The target was a sulfur transfer protein from the Terrabacteria group, with the sequence: MNLIINGEQKIINANSQVANLAIVIKELGFNPKLIVVEFNGLILSPQVWETQEVRDGDILEIVTIVGGGC

The starting binder was an antibody Fv, with the sequences: VH: EVQLVESGGALVQPGRSLRLSCAASGFNFIIFAMHWVRQAPGKGLEWVSGIKGVGGDTGYADSVKGRFTISRDNAKNSLYLQVNSLRAEDTALYYCVKPLTVAYKGGEIGEEPSYWGQGTLVTVSS VL: DIVMTQFPLSLPVTPGEPASISCRSSQSVLDDEGYILLDWYLQKPGQSPQLLIYLASKRASGVPDRFSGSGSGTDFTLKISRVEAEDVGVYYCMQDLGKVTFGQGTRLEIK

Co-folded model of the target and the binder:
């Protein structure tokens, strides 16, 4: 499927019929503990990534944030 | 320009409660963790609590766990600390803090500086 | 929790002379991305703390180059090559790998 990731078009090779945001994040190689994800203009909490379906042409803005504790 | 303005500090008796607030502006509040750090008179810095921007994960120092509750309202760019069952040792200046982070997106790397408010004073005295 | 221990706690210095402050962490402050999450703050009299050094060795914006940070593992050092009168205050090391912890502070004074 073709996605737009941080303003660049990328092709994701999904072997499964079902692609959710958690799977796509893993395929892209991001550390899920360190990122903020905006999916089609909406910032989504990590709790919903496994239920968010990803489709061809979806737009992701992903920021990695290191430091700052918690 | 980044601004952090704390409020809600007061003189209270032991066992009472307060709600501390911090109004944030000048940065994208929702994506950064925020912290409360306190300083007792003449003493060093002590981290109290922190909260992540998205997902709401929280952390507490052992000295306040179970008594203090951190929260945030991302629509209002506001950070809160509910301070319950106050003790004399909770007397301090309470700072709202945006921590330093390294943020990157694609190939672009940014270092987001730390910012501290002026603090709000909590005095717990009989 | 990661305990941060500073040496010395009090540091009288003659103006123009070098100063060195040590910070030791009870365990590694290296994050999964390879960053050393060790910062140095200066609290000048009557002011909020201000960032001097971050990621062990990087100077914050506007910090003079007489300040430098170094270290690895669990041992870290802040150096001032030539102390000025404006450098008076309390210096803190801090880690934020999870729960945030500060060193006890080092009070730098002009003698």

Binder residues are marked HC (heavy chain) or LC (light chain) and numbered sequentially along each chain; unmarked residues belong to the target. All structures and outcomes described here were computed, and none was measured in an experiment.

The site centred on the target's last strand, Glu61 to Val66, and the tail that followed it, Gly67 to Cys70. CDR-H3 paired with the strand through backbone hydrogen bonds, and HC Lys105 formed a salt bridge with Glu61. Both chains held the tail, while CDR-H1 and CDR-H2 covered a hydrophobic patch at Val36 and Ile43. Each mutant was compared with the parent, meaning the best design up to that point.

The double mutant HC p.Thr101Val/LC p.Asp96Glu was predicted to bind much more weakly than the parent. HC Thr101 in CDR-H3 had rested against Ile65, and LC Asp96 in CDR-L3 had hydrogen-bonded to the backbone of Gly68 and Gly69. The mutant could not be placed reliably on the target, so its contacts were unknown, and neither the lost hydroxyl nor the longer acid could be blamed alone.

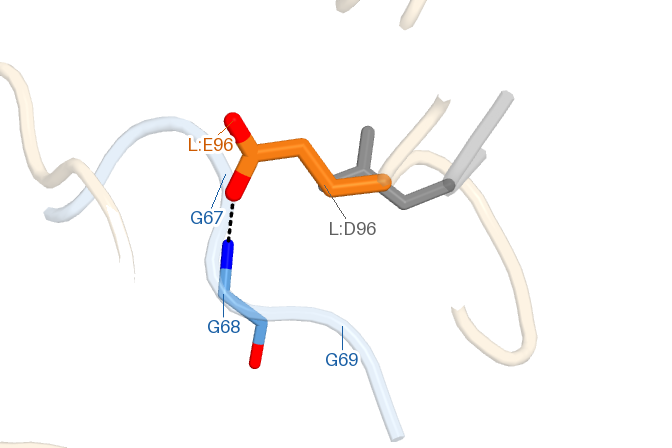
LC p.Asp96Glu is shown beside Gly67, Gly68 and Gly69, with the old side chain gray, the new one orange and target residues blue. Dashes in these pictures mark polar contacts in a single prediction; the description keeps to bonds found in a majority of the models.

With HC p.Tyr104Ile in CDR-H3, predicted affinity was higher, and this mutant became the parent. The backbone hydrogen bond with Thr64 survived, although the tyrosine's packing against that residue was lost. The contacts did not explain the gain, but a β-branched isoleucine may have favored the extended backbone needed for strand pairing.

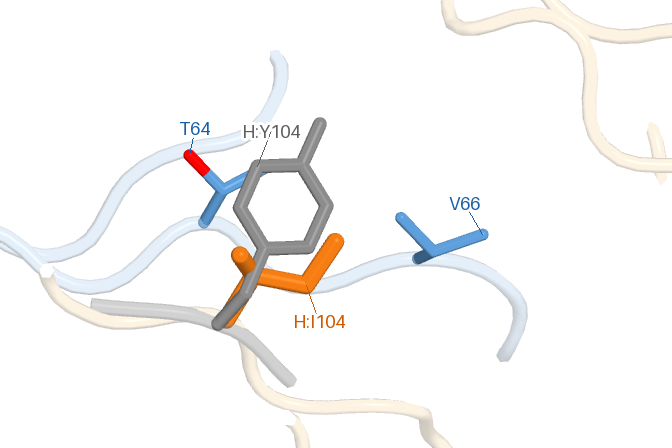
HC p.Tyr104Ile is shown with Thr64 and Val66.

HC p.Val102Gln, in the same loop, underperformed in silico. Glutamine kept the backbone hydrogen bond with Val66 and added packing against it, while LC Asp96 lost its contact with Gly67. A flexible polar side chain may have suited this hydrophobic stretch of strand less well than valine.

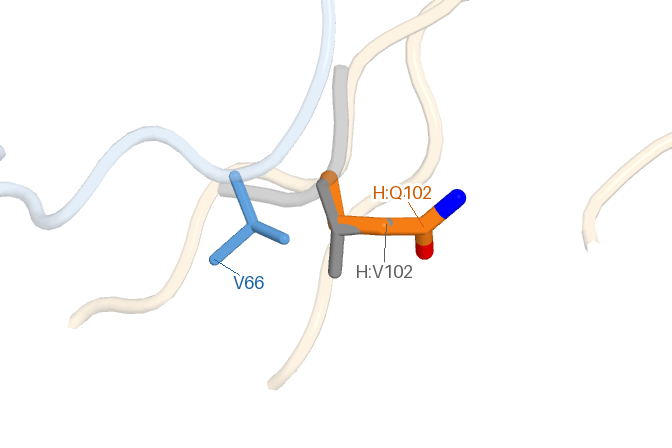
HC p.Val102Gln is shown next to Val66.

In CDR-H2, HC p.Val54Ile was predicted to be harmful. Valine had lain against Ile43 and Ser45, and isoleucine reached Val36 and Pro46 as well. The extra carbon may have crowded a surface that valine already fitted, so the wider contact brought no benefit.

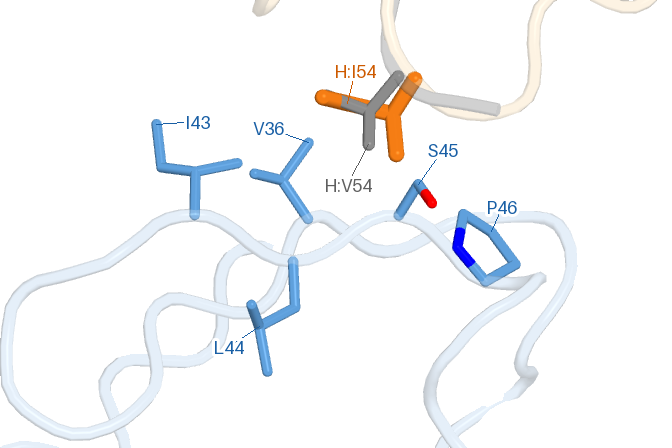
HC p.Val54Ile is shown with Val36 and the segment from Ile43 to Pro46.

The CDR-H3 mutant HC p.Gly106Phe was expected to be a much weaker binder. Glycine had only grazed Asn6, whereas phenylalanine packed against it. Elsewhere, HC Val54 traded Ile43 for Pro46, and HC Ile104 gained contact with Val66. These shifts suggested that the loop could not take a side chain here without disturbing the fit.

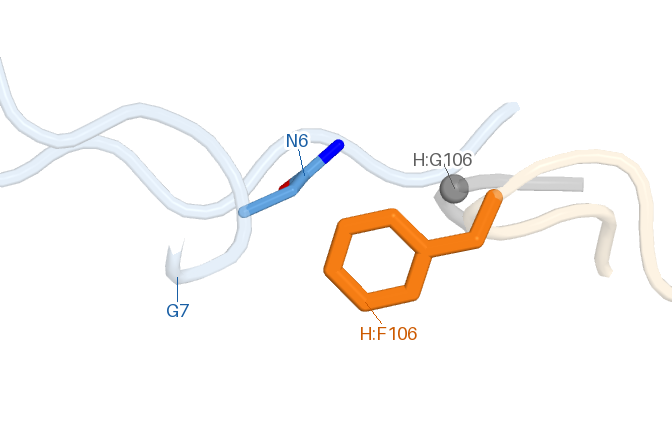
HC p.Gly106Phe is shown beside Asn6 and Gly7.

HC p.Ile31Leu in CDR-H1 was predicted to be harmless but offered no advantage, and it was not retained. In the parent, isoleucine made only glancing contact with Val36 and Ile43, while leucine settled more firmly against Val36. This edge of the patch appeared to accept either aliphatic isomer.

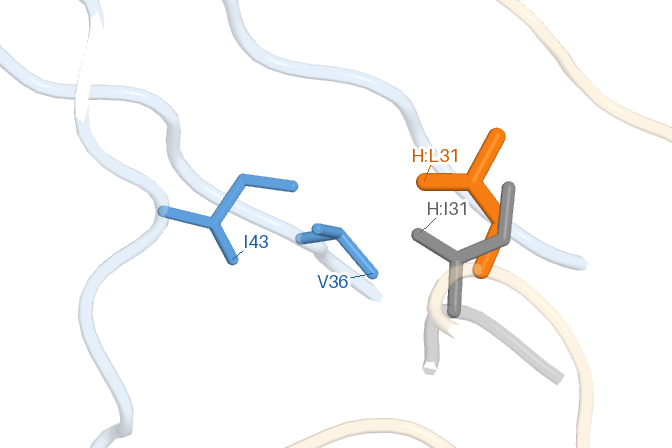
HC p.Ile31Leu is shown with Val36 and Ile43.

Predicted affinity was far lower for LC p.Tyr35Lys/LC p.Leu37Val, both in CDR-L1. Lysine still met Val66, as tyrosine had, but valine scarcely reached Gly67, against which leucine had packed. Replacing an aromatic ring with a charged chain and shortening its neighbor probably weakened the nonpolar cover at the base of the tail, although the two effects were not separated.

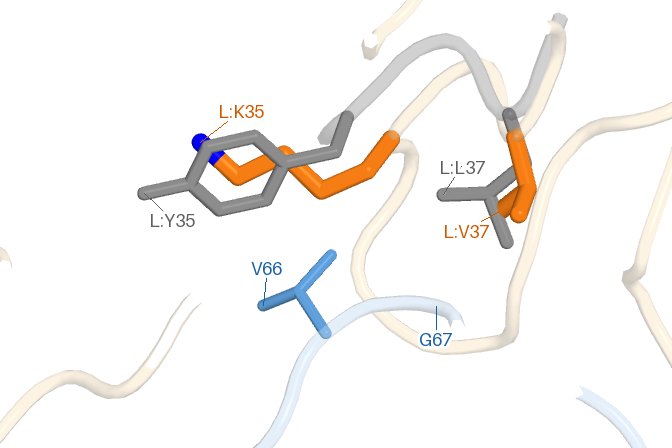
LC p.Tyr35Lys/LC p.Leu37Val is shown with Val66 and Gly67.

HC p.Gly106Gln underperformed by a wide margin in silico. Where glycine had hardly met Asn6, glutamine packed against it and hydrogen-bonded to its backbone. An aromatic and a polar replacement had now both added contact and fared badly, which suggested that the loop needed glycine's small size or its access to unusual backbone angles.

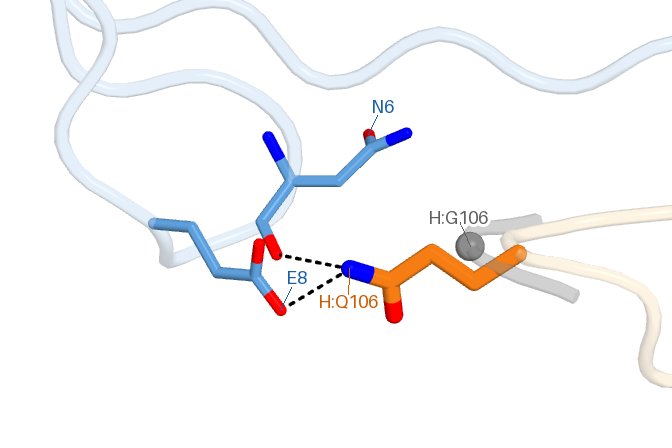
HC p.Gly106Gln is shown near Asn6 and Glu8.

In CDR-H1, HC p.His35Glu was predicted to be very harmful. Histidine had hydrogen-bonded to the Gly68 backbone and rested on Gly69, but glutamate only brushed these residues, and LC Asp96 also stopped packing against Gly68. A glycine-rich tail offers mainly backbone groups, and a carboxylate cannot donate a hydrogen bond to a carbonyl as histidine can. A second acid near LC Asp96 may have added repulsion.

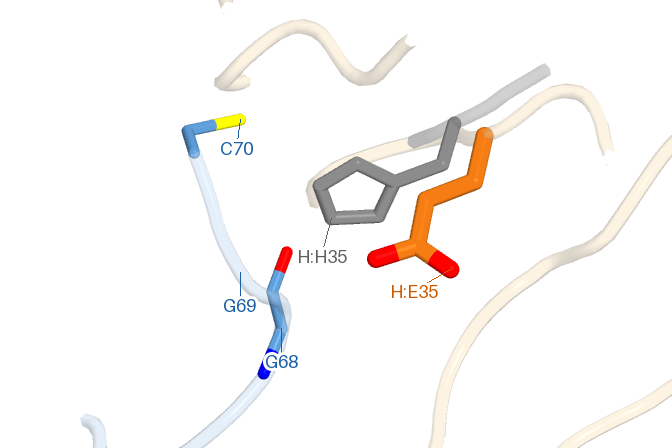
HC p.His35Glu is shown with Gly68, Gly69 and Cys70.

The CDR-L3 mutant LC p.Gly98Asn was predicted to bind more weakly. Glycine had formed a backbone hydrogen bond with Cys70, whereas asparagine made no lasting contact with the target. Adding a side chain probably changed the local backbone or kept it from approaching the end of the tail.

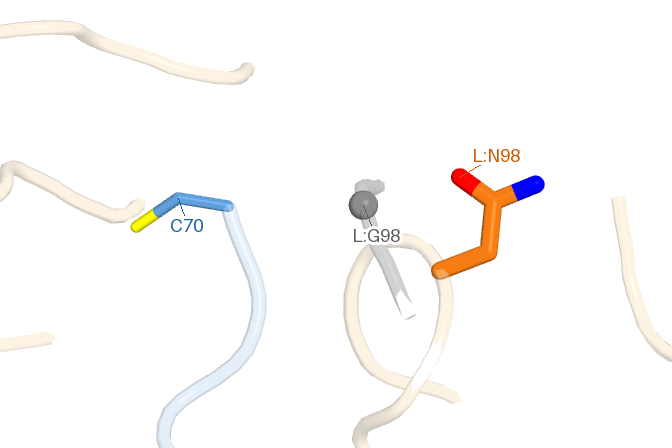
LC p.Gly98Asn is shown beside Cys70.

HC p.Ala103Ile in CDR-H3 outperformed the parent in silico and was carried forward with HC p.Tyr104Ile. Alanine had only skimmed Val63, Thr64 and Ile65, while isoleucine packed against Val63. The larger, β-branched side chain plausibly covered the hydrophobic face of the strand better, even though HC Thr101 lost its contact with Ile65.

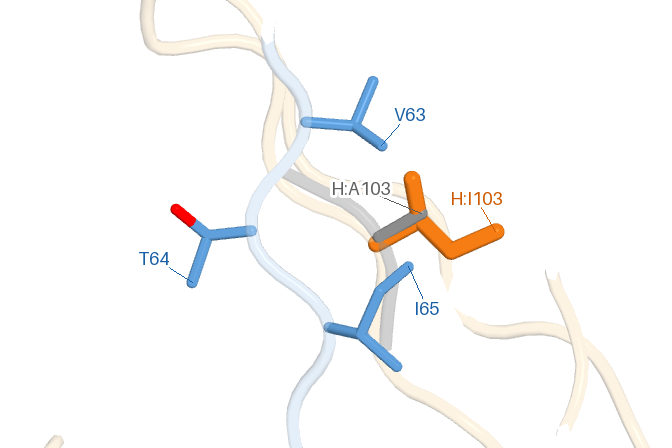
HC p.Ala103Ile is shown with Val63, Thr64 and Ile65.

HC p.Leu100His, also in CDR-H3, left predicted affinity essentially unchanged and was not kept. Both side chains lay at the fringe of Gly67 and Gly68, although HC Thr101 regained Ile65 in the mutant. The tolerance of such different residues suggested that this side chain contributed little to the interface.

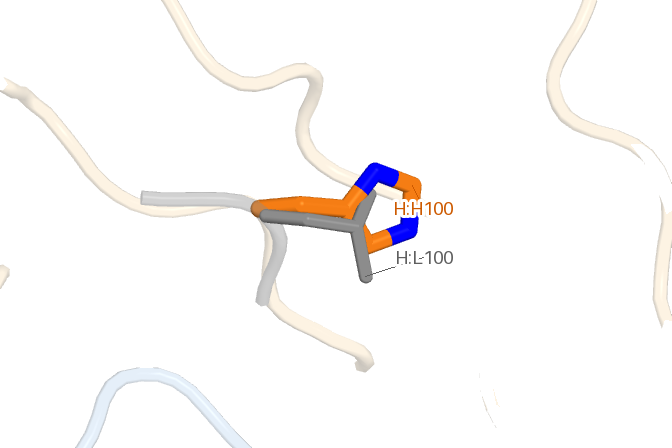
HC p.Leu100His is shown with no target residue near enough to be drawn.

HC p.Ile103Val/LC p.Asp96Glu was expected to be a weaker binder. Valine kept contact with Val63 and added Ile65, which HC Thr101 also regained. Glutamate preserved the hydrogen bonds to Gly68 and Gly69, but its packing moved from Gly68 to Gly67. Both mutants containing LC p.Asp96Glu had thus fallen behind, hinting that the shorter acid fitted the tail better, but that substitution was never tested alone.

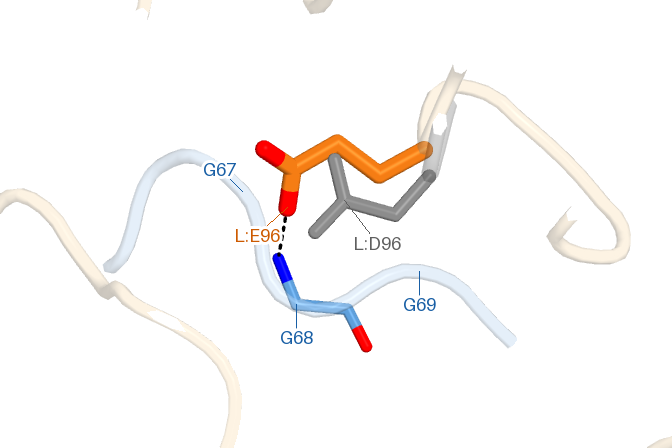
LC p.Asp96Glu is shown alongside Gly67, Gly68 and Gly69.

Predicted affinity was lower with LC p.Gly98Lys. Like asparagine, lysine gave up the backbone hydrogen bond with Cys70 and found no stable contact in its place. The same loss with a neutral and a charged residue pointed to a need for glycine itself.

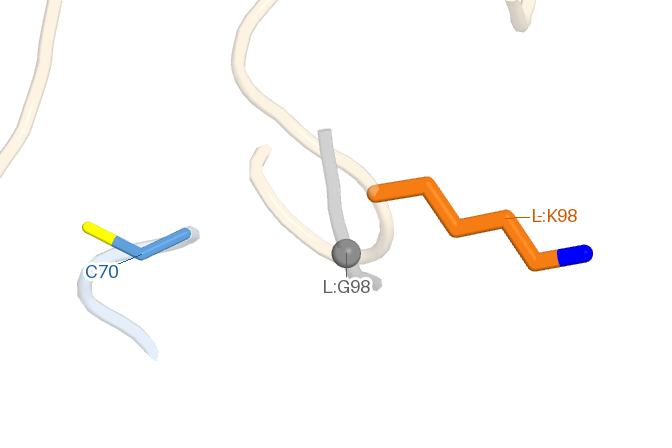
LC p.Gly98Lys is shown next to Cys70.

The CDR-H3 double mutant HC p.Pro99Leu/HC p.Glu108Ile was predicted to bind more tightly and became the parent. Leucine lay against Gly68 as proline had, and neither residue at HC position 108 engaged the target persistently. HC Thr101 recovered its packing against Ile65. The direct contacts did not explain the gain, which may have reflected a better loop conformation and could not be assigned to either substitution.

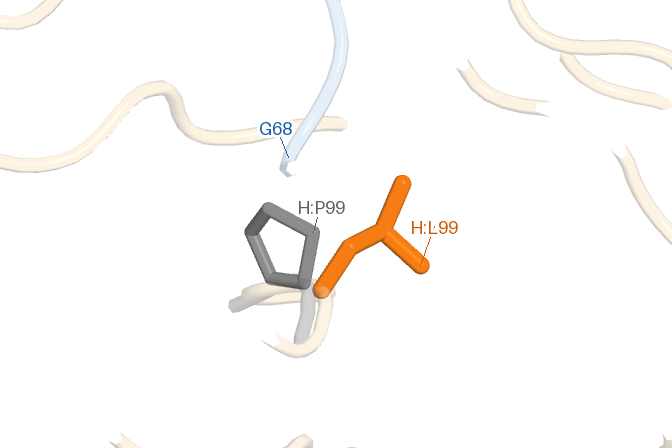
HC p.Pro99Leu is shown with Gly68.

In CDR-H2, HC p.Gly55Ala was predicted to be harmless, with no gain, so the parent stood. Alanine kept the hydrogen bond from its backbone to Gln47 and added packing against Pro46, but HC Lys52 lost its hydrogen bond to the Lys33 backbone. The two changes may have cancelled out.

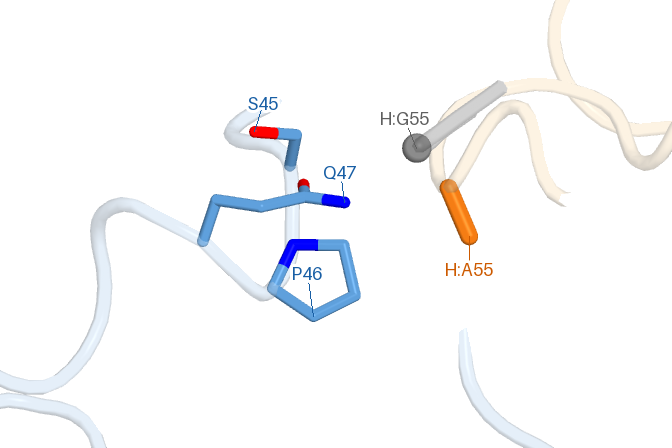
HC p.Gly55Ala is shown with Ser45, Pro46 and Gln47.

The best design overall carried HC p.Pro99Leu/HC p.Ala103Ile/HC p.Tyr104Ile/HC p.Glu108Ile. Its interface was modelled with confidence, and it far outperformed the starting binder in silico.

Its sequences were: VH: EVQLVESGGALVQPGRSLRLSCAASGFNFIIFAMHWVRQAPGKGLEWVSGIKGVGGDTGYADSVKGRFTISRDNAKNSLYLQVNSLRAEDTALYYCVKLLTVIIKGGIIGEEPSYWGQGTLVTVSS VL: DIVMTQFPLSLPVTPGEPASISCRSSQSVLDDEGYILLDWYLQKPGQSPQLLIYLASKRASGVPDRFSGSGSGTDFTLKISRVEAEDVGVYYCMQDLGKVTFGQGTRLEIK

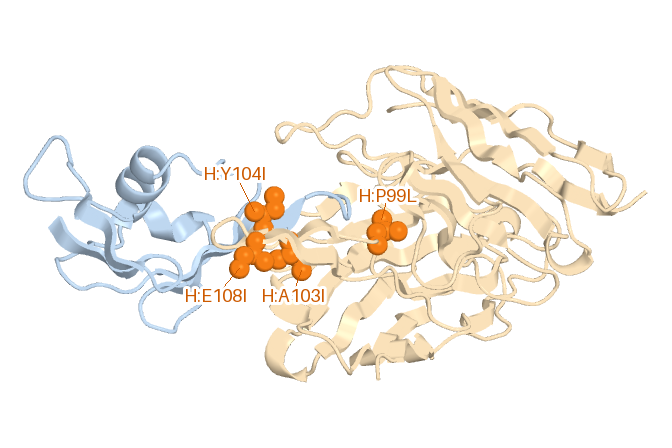
The whole final complex is shown with the target pale blue, the binder pale orange and the side chains that differ from the start as orange spheres.

Taken together, the predictions favored a binder that paired with the target's last strand and held its tail by the backbone. Along the strand, they favored β-branched hydrophobic residues: HC Val102 and HC Ile104 made backbone hydrogen bonds with Val66 and Thr64, and HC Ile103 covered Val63 and Ile65. HC Leu99 and HC Ile108 were favored as a pair, while the salt bridge from HC Lys105 to Glu61 persisted but was not probed. Around the tail, the preferred residues were HC His35 and probably LC Asp96 for hydrogen bonding, with LC Tyr35 and LC Leu37 together covering Val66 and Gly67. On the adjacent patch, valine was preferred to isoleucine at HC position 54, and either isoleucine or leucine served at HC position 31. The predictions argued against replacing HC Gly106 or LC Gly98, placing an acid at HC position 35, or putting glutamine at HC position 102, even where the new side chain touched more of the target.